The target is the flagellar protein FlhE from Halomonadaceae, and the binder is a nanobody, with residues numbered sequentially along each chain rather than by an antibody scheme. Every structure and every change in binding here is computed, with nothing measured in the lab.

Target: MLSWLLRGRLLLSPVLLTGCLLAGLTGNAQATPGSWSSQIPGLMVAMSDRASASQNATPPAAANNVESAQLGRIHWQFQYPPGALLNAWLCHPEQCVALTGMRGTTTALAGFAADAPLHFRFALRPGQRPVRVQGLQMIVNYQ

Starting design: EVQLVESGGGLVQAGGSLRLSCVASGIIPSKRSMAWYRQPPGNERDWVATIRSSTERYADSVKGRFTVSRDNAKNTLYLQMNSLEPEDTATYYCWDMRRDIWGQGTLVTVSS

Co-folded model of the target and the binder:
């Protein structure tokens, strides 16, 4: 009798937990109305006294309503050789924000116009050799 | 394909005024973010002003002297520049942010 109750409870429990997780994802007032992603070509960073700019990432044509939307959370990443020392920024036309590490998220551009392009900027620390930065990616949420 | 053409640049004495125009070859949506940038000789392009729907934003260096506006019926963006200073000498560009399209620029030279 006890083995039958335990098996029936275990089978029902996984289904109920899955259903609860799905419902929790759909009802959040903090959910963004849209997102887009971009992969940007790598660049050589050779200057310390001025930043090198990546190509712009622009919202694709399929990104609806960006012209009436504001930026939300941005996920970003890039790669460069370990031990290289450089400064990095994520830039909107009106403001840049300093980035730490090779990947992260930021809300520092939240509220800015979502239809503007974004790009990365990089500068060497003084005395550093030129460095190639690769794997430039971002995921841009907007609301 | 949309193209942007700036005009209205020229030589002006300090304290003078100019109005720049940027004409688009195609329709620009009325809510589209459009901007003015300037590139001083030997420098990078610097942001000047942005217009988005009814909201205008300005760089601190031009606040109170420059006014951005647009005429949607004419597909034209304007920059009214007053109280010009020698430091305002640059090539001025208009920019369609969504399309990442720039005009060819118009030169403004402010003599002392």
């Amino acid at each position: 009798m006890l083995s039958w109750l335990l098996r029936g409870r275990l089978l029902l429990s996984p289904v109920l937990l899955t259903g609860c997780l799905l419902a929790g994802l759909t009802g959040n007032a903090q959910a963004t109305p849209g997102s887009w992603s971009s992969q940007i070509p790598g660049l050589m960073v050779a200057m310390s006294d001025r930043a090198s700019a990546s190509q712009n990432a622009t919202p694709p044509a399929a990104a609806n309503n960006v012209e009436s939307a504001q930026l939300g959370r941005i996920h970003w990443q890039f790669q460069y050789p370990p031990g290289a020392l450089l400064n990095a920024w994520l830039c909107h036309p009106e403001q840049c924000v300093a980035l730490t590490g090779m990947r992260g998220t930021t809300t520092a551009l939240a509220g800015f116009a979502a239809d503007a392009p974004l790009h990365f900027r990089f500068a060497l620390r003084p005395g550093q050799r030129p460095v190639r930065v690769q794997g430039l990616q971002m995921i841009v949420n907007y609301q | 394909e949309v193209q942007l053409v700036e005009s209205g640049g020229g030589l002006v004495q300090a304290g003078g005024s100019l109005r720049l125009s940027c004409v688009a070859s195609g329709i620009i949506p009325s809510k589209r973010s459009m901007a003015w940038y300037r590139q001083p000789p030997g420098n990078e392009r610097d942001w000047v002003a942005t217009i988005r729907s009814s909201t205008e934003r300005y760089a601190d260096s031009v606040k109170g002297r420059f006014t951005v506006s647009r005429d949607n019926a004419k597909n034209t963006l304007y920059l009214q520049m007053n109280s010009l200073e020698p430091e305002d000498t640059a090539t001025y560009y208009c920019w369609d942010m969504r399309r990442d399209i720039w005009g060819q620029g118009t030169l403004v030279t402010v003599s002392s």

In the starting model, the binder's CDR1 uses R32 to form a salt bridge with target E67, and S33 to hydrogen-bond to target D115. In CDR2, R52 bonds to the target backbone at E67 and A69, while R57 pairs with target E94. In CDR3, W95 and M97 lie against the target's P117 region, R98 bonds to the backbone of target P59 and P60, and D100 meets target N56. Framework residues Y37 and W47 reach target P93 and E94.

Each variant is compared with the template, the best design so far. Edits always name binder residues.

Predict the direction in which T50I with R98K shifts affinity for the target.

Result: Downward; affinity likely drops. In the template, CDR2's T50 only grazes target E94, while R98 bonds to the target backbone and rests on P59 and V66. Lysine keeps the charge but lacks arginine's broad hydrogen-bonding head, which may matter here. The variant has no reliable pose, and the two edits cannot be separated.

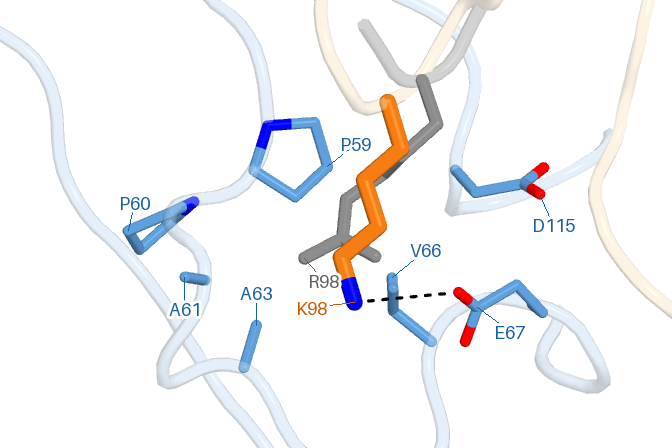
R98K near target P59, P60 and V66, with the old side chain gray, the new one orange and target residues blue. Dashes in these pictures mark polar contacts in a single prediction; a bond that most other predictions lack is treated as absent in the text.

Should I expect R57F with D100E to boost binding?

Result: No, expect a steep decline in predicted binding. Phenylalanine cannot replace R57's salt bridge with target E94, and the longer glutamate may overshoot the hydrogen bond D100 makes to target N56. Either could contribute, but the model finds no dependable placement to inspect.

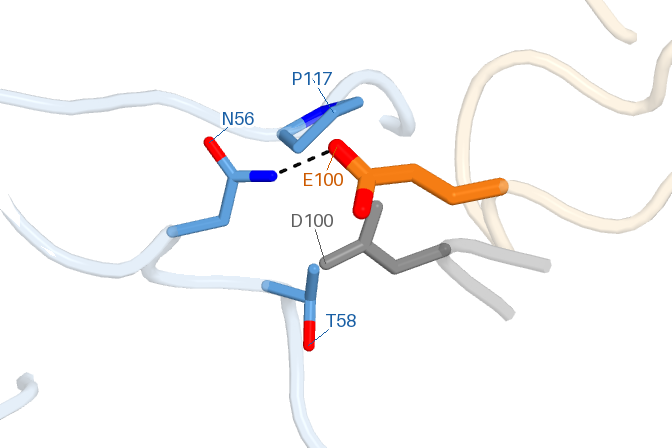
D100E beside target N56, T58 and P117.

Will the target be bound less tightly after R57V with R98M?

Result: Yes, less tightly, by prediction. Both arginines become nonpolar, giving up the charge that pairs with target E94 and the side-chain donors suited to the backbone at P59 and P60. That is a plausible cause, though the variant's pose is uncertain.

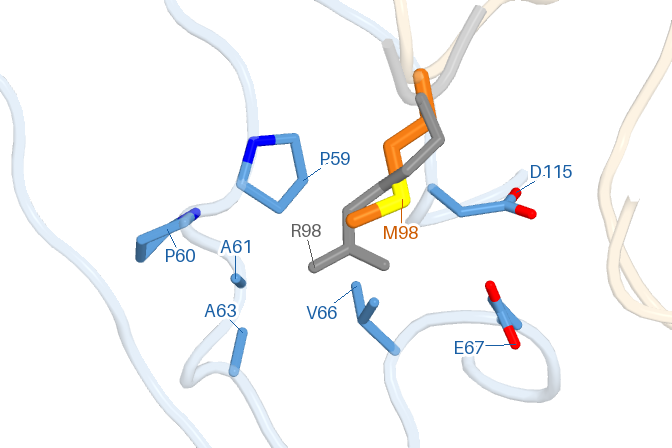
R98M near target P59, P60, V66 and E67.

Should the R52L variant be considered a downgrade from the template?

Result: Yes, a large predicted downgrade. R52 bonds to the backbone of target E67 and A69 and lies against A113. Leucine could offer packing, but its side chain makes no hydrogen bonds, and no convincing pose emerges. This lone edit suggests that position 52 needs a long, polar side chain.

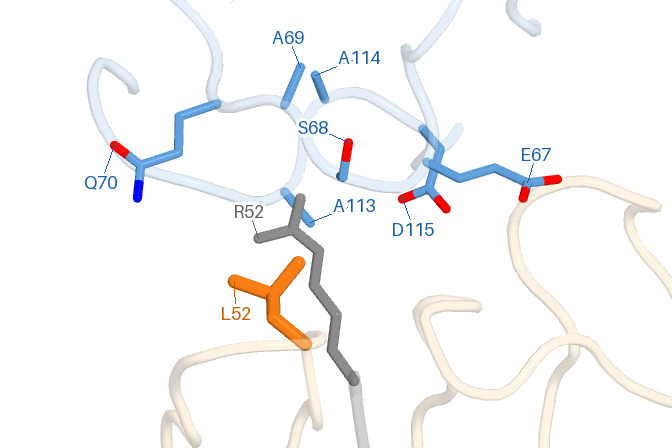
R52L beside target E67, A69, A113 and D115.

Might the R32N and R98Y variant be expected to bind the target more poorly?

Result: Yes, much poorer binding is expected. Asparagine cannot keep R32's salt bridge to target E67, and a rigid tyrosine ring is unlikely to reproduce R98's backbone bonds. With no trustworthy pose, these remain inferences.

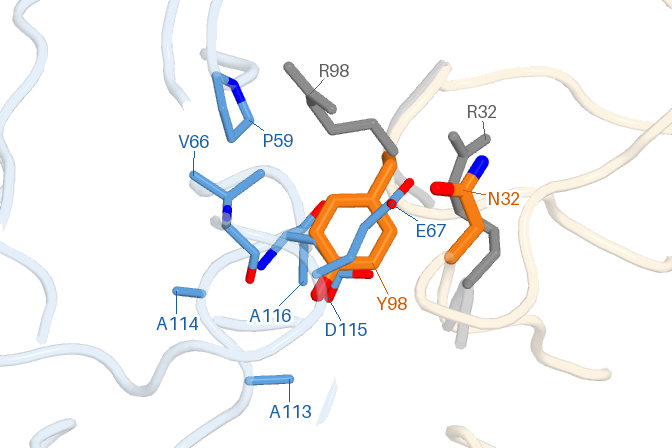
R98Y and R32N, laid onto the earlier design's pose, near target P59, V66, E67 and D115.

Is P29D with M97S harmful or helpful to the complex?

Result: Very harmful, the model predicts, and it settles on no clear pose. CDR1's P29 only brushes target E67, but aspartate would put like charges close together. Serine is probably too small to cover target A116 and P117 as M97 does.

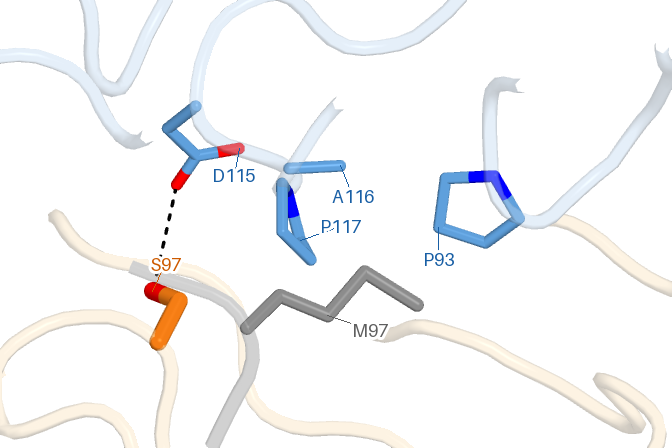
M97S beside target P93, D115, A116 and P117.

Which way does K31D with E56I shift affinity?

Result: Downward; affinity likely falls. CDR1's K31 has only glancing contact with target E67 and D115, and CDR2's E56 has no lasting contact, so lost contacts explain little. An aspartate near those target acids may be repelled, but the pose is too uncertain to tell.

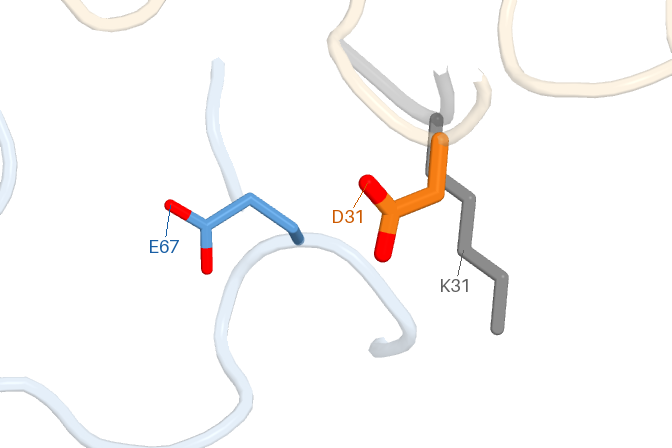
K31D near target E67.

Should we expect S33N to boost binding?

Result: No, a decline is predicted. S33 hydrogen-bonds to target D115 through both backbone and side chain. Asparagine is also polar, yet the variant has no reliable pose, suggesting that this spot depends on serine's small size or exact geometry.

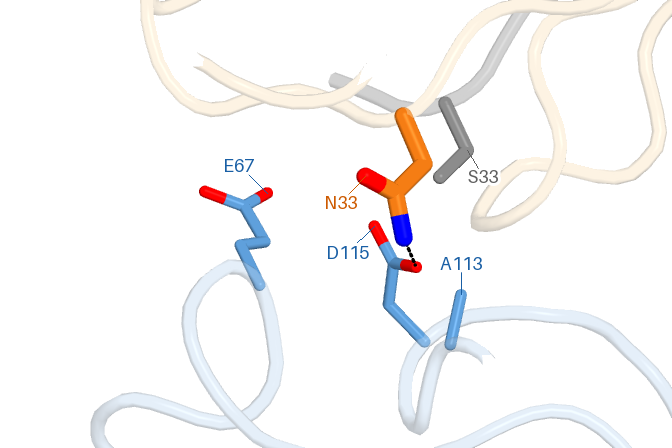
S33N beside target E67, A113 and D115.

Will the target be held less tightly after R52K with M97W?

Result: No, far more tightly, according to the model. K52 keeps the bond to target E67's backbone, gives up A69 and A113, and gains a salt bridge with D115. Where methionine covered target A116 and P117, tryptophan also spreads over H92, P93, E94 and D115, and hydrogen-bonds to D115. Elsewhere, binder T50 gains a bond to target E94, and S33 loses its backbone bond. Broader packing and the new charge pair may both help. Both edits enter the template.

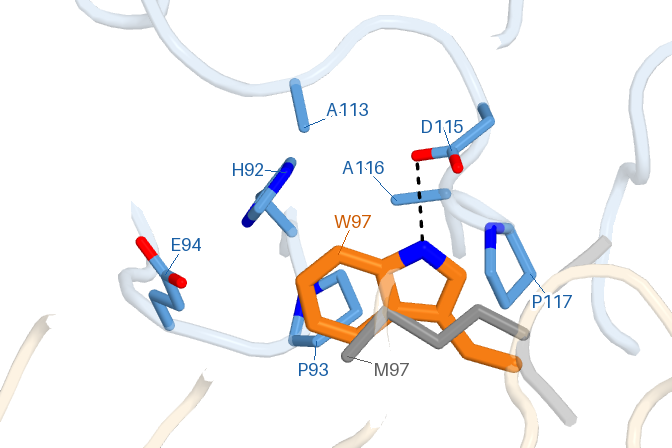
M97W among target H92, P93, E94, D115, A116 and P117.

We would like to know whether K31S with R57K is a downgrade from this template.

Result: No, a large predicted upgrade. S31 grazes target E67 just as lysine did, and K57 keeps arginine's packing and salt bridge with target E94, so the edited positions do not explain the gain. The changes lie elsewhere: framework N43 bonds to target R50, framework E44 meets target A53, and W95 trades target P93 for N56. Binder Y37 and T50 lose their hydrogen bonds. Both edits are carried forward.

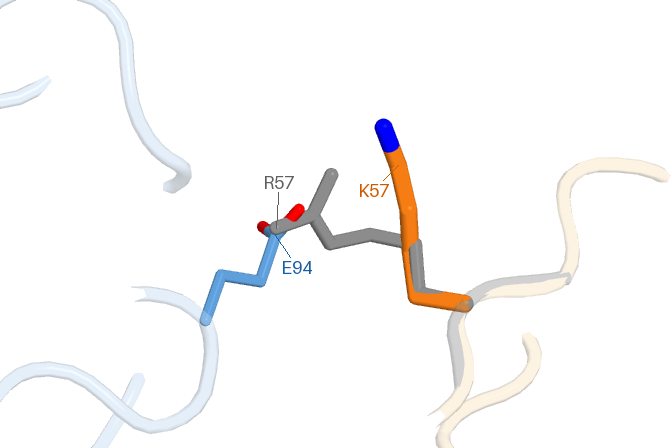
R57K beside target E94, with the old binder laid onto the new pose.

Might the W95M variant bind the target more poorly?

Result: No; it is predicted to bind better. W95 lies against target N56, T58 and P117, whereas methionine keeps only P117. Binder D100 now reaches target T58 and E44 reaches target S52, although R32 loses its packing on target E67. Perhaps the slimmer, flexible side chain lets its neighbors settle closer. M95 joins the template.

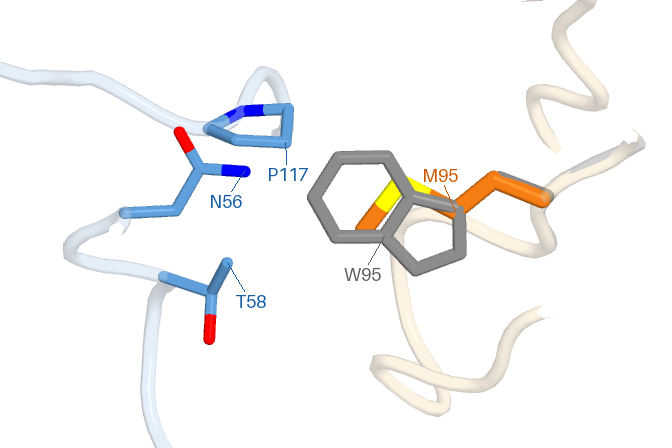
W95M beside target N56, T58 and P117.

Is S33K harmful or helpful to the complex?

Result: Strongly harmful, as modelled. Lysine turns serine's hydrogen bond with target D115 into a salt bridge, and binder W97 gains bonds to D115 too. But binder R32 loses its salt bridge to target E67, and K52 loses its bond to that residue's backbone. The longer side chain seems to disturb its neighbors, costing more than the new pair returns.

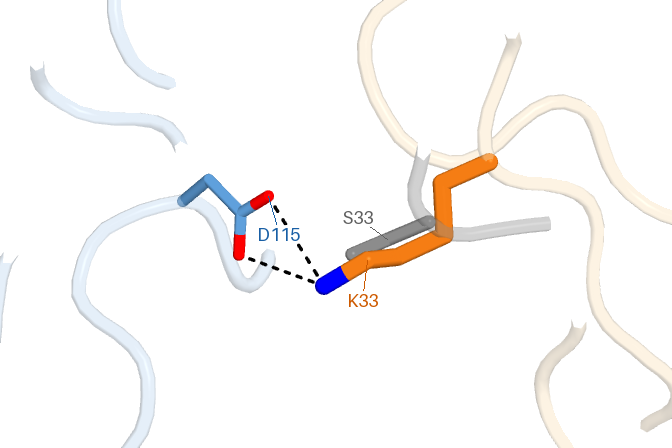
S33K beside target D115.

Predict how R32K with S33R shifts affinity.

Result: Sharply downward; affinity likely drops a long way. K32 preserves the salt bridge to target E67, and binder R98 gains one there. R33 pairs with target D115, but binder K52 loses its own bridge to D115, as though the two compete. This fits the other enlargements of position 33, though R32K may share the blame.

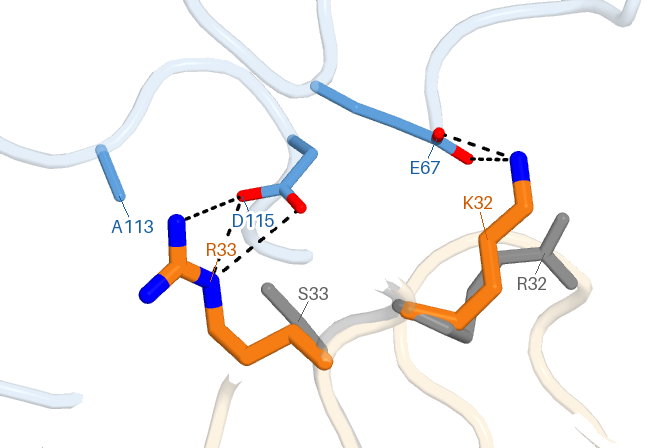
S33R and R32K beside target E67, A113 and D115.

Should I expect K52Y with R98M to strengthen binding?

Result: No, the model gives a severe decline. Tyrosine rests on target A113, forfeiting K52's bonds to E67 and D115. In this template, R98 bonds to the backbone of target P59, P60, A61 and A63; methionine merely lies against V66 and D115. The pose shifts, and binder E44 leaves target S52 and A53. Packing appears a poor substitute for these polar anchors.

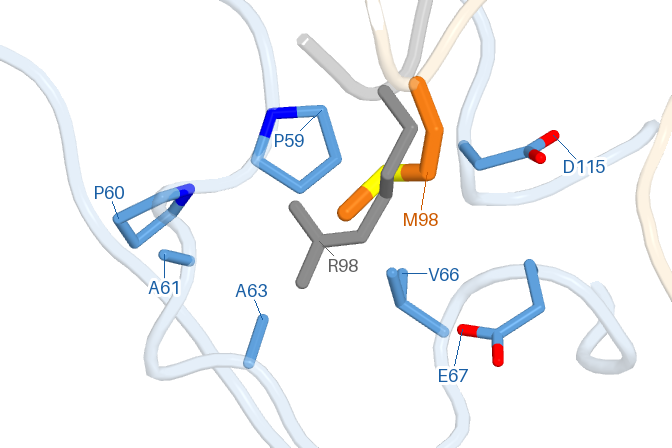
R98M near target P59, P60, A61, A63, V66 and D115.

Will the target be bound less tightly after R98G?

Result: Yes, far less tightly, by prediction. Glycine keeps no stable contact, losing all of arginine's backbone bonds and its packing on target A61, V66 and E67. Binder E44 also slips off target S52. This edit isolates position 98 and supports reading arginine as an anchor there.

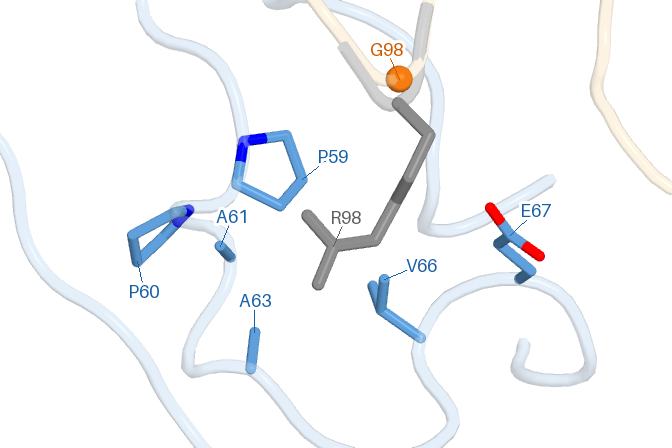
R98G beside target P59, P60, A61, A63, V66 and E67.

The best design overall carries K31S, R52K, R57K, W95M and M97W. Its interface is modelled with confidence, and it is predicted to bind far better than the start.

Final design: EVQLVESGGGLVQAGGSLRLSCVASGIIPSSRSMAWYRQPPGNERDWVATIKSSTEKYADSVKGRFTVSRDNAKNTLYLQMNSLEPEDTATYYCMDWRRDIWGQGTLVTVSS

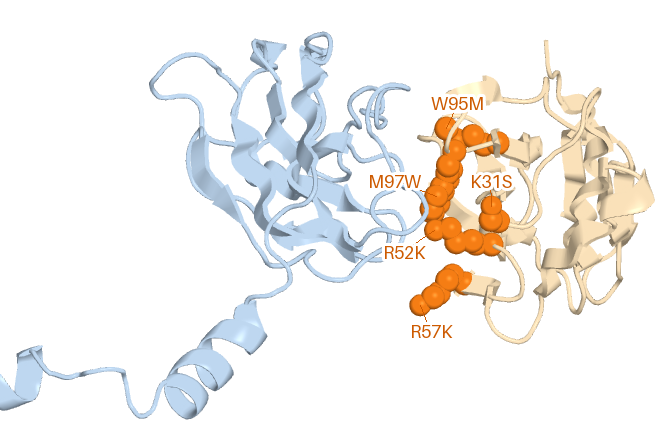
The whole final complex, with the target pale blue, the binder pale orange and side chains that differ from the start as orange spheres.

What does this target want from a binder? At this site, made mostly of loops, the predictions favor arginine at binder position 98, bonding to exposed target backbone from P59 to A63. They favor positive side chains facing the target's acids: R32 at E67, K52 at D115 and K57 at E94. Position 33 does best as a small serine bonded to D115. Over the target's P93 and P117 surface, they favor a broad tryptophan at 97 beside a slimmer methionine at 95, although W97, like K52 and K57, was only introduced in a pair. Framework N43, E44, D46 and W47 extend the interface to target R50, A53, R121 and P93, respectively.

The predictions disfavor replacing R98, putting leucine or tyrosine at 52, and enlarging 33, even to gain a salt bridge. Less certainly, since these edits came in pairs, they disfavor nonpolar residues at 57, a small residue at 97 and new acids in CDR1 near target E67.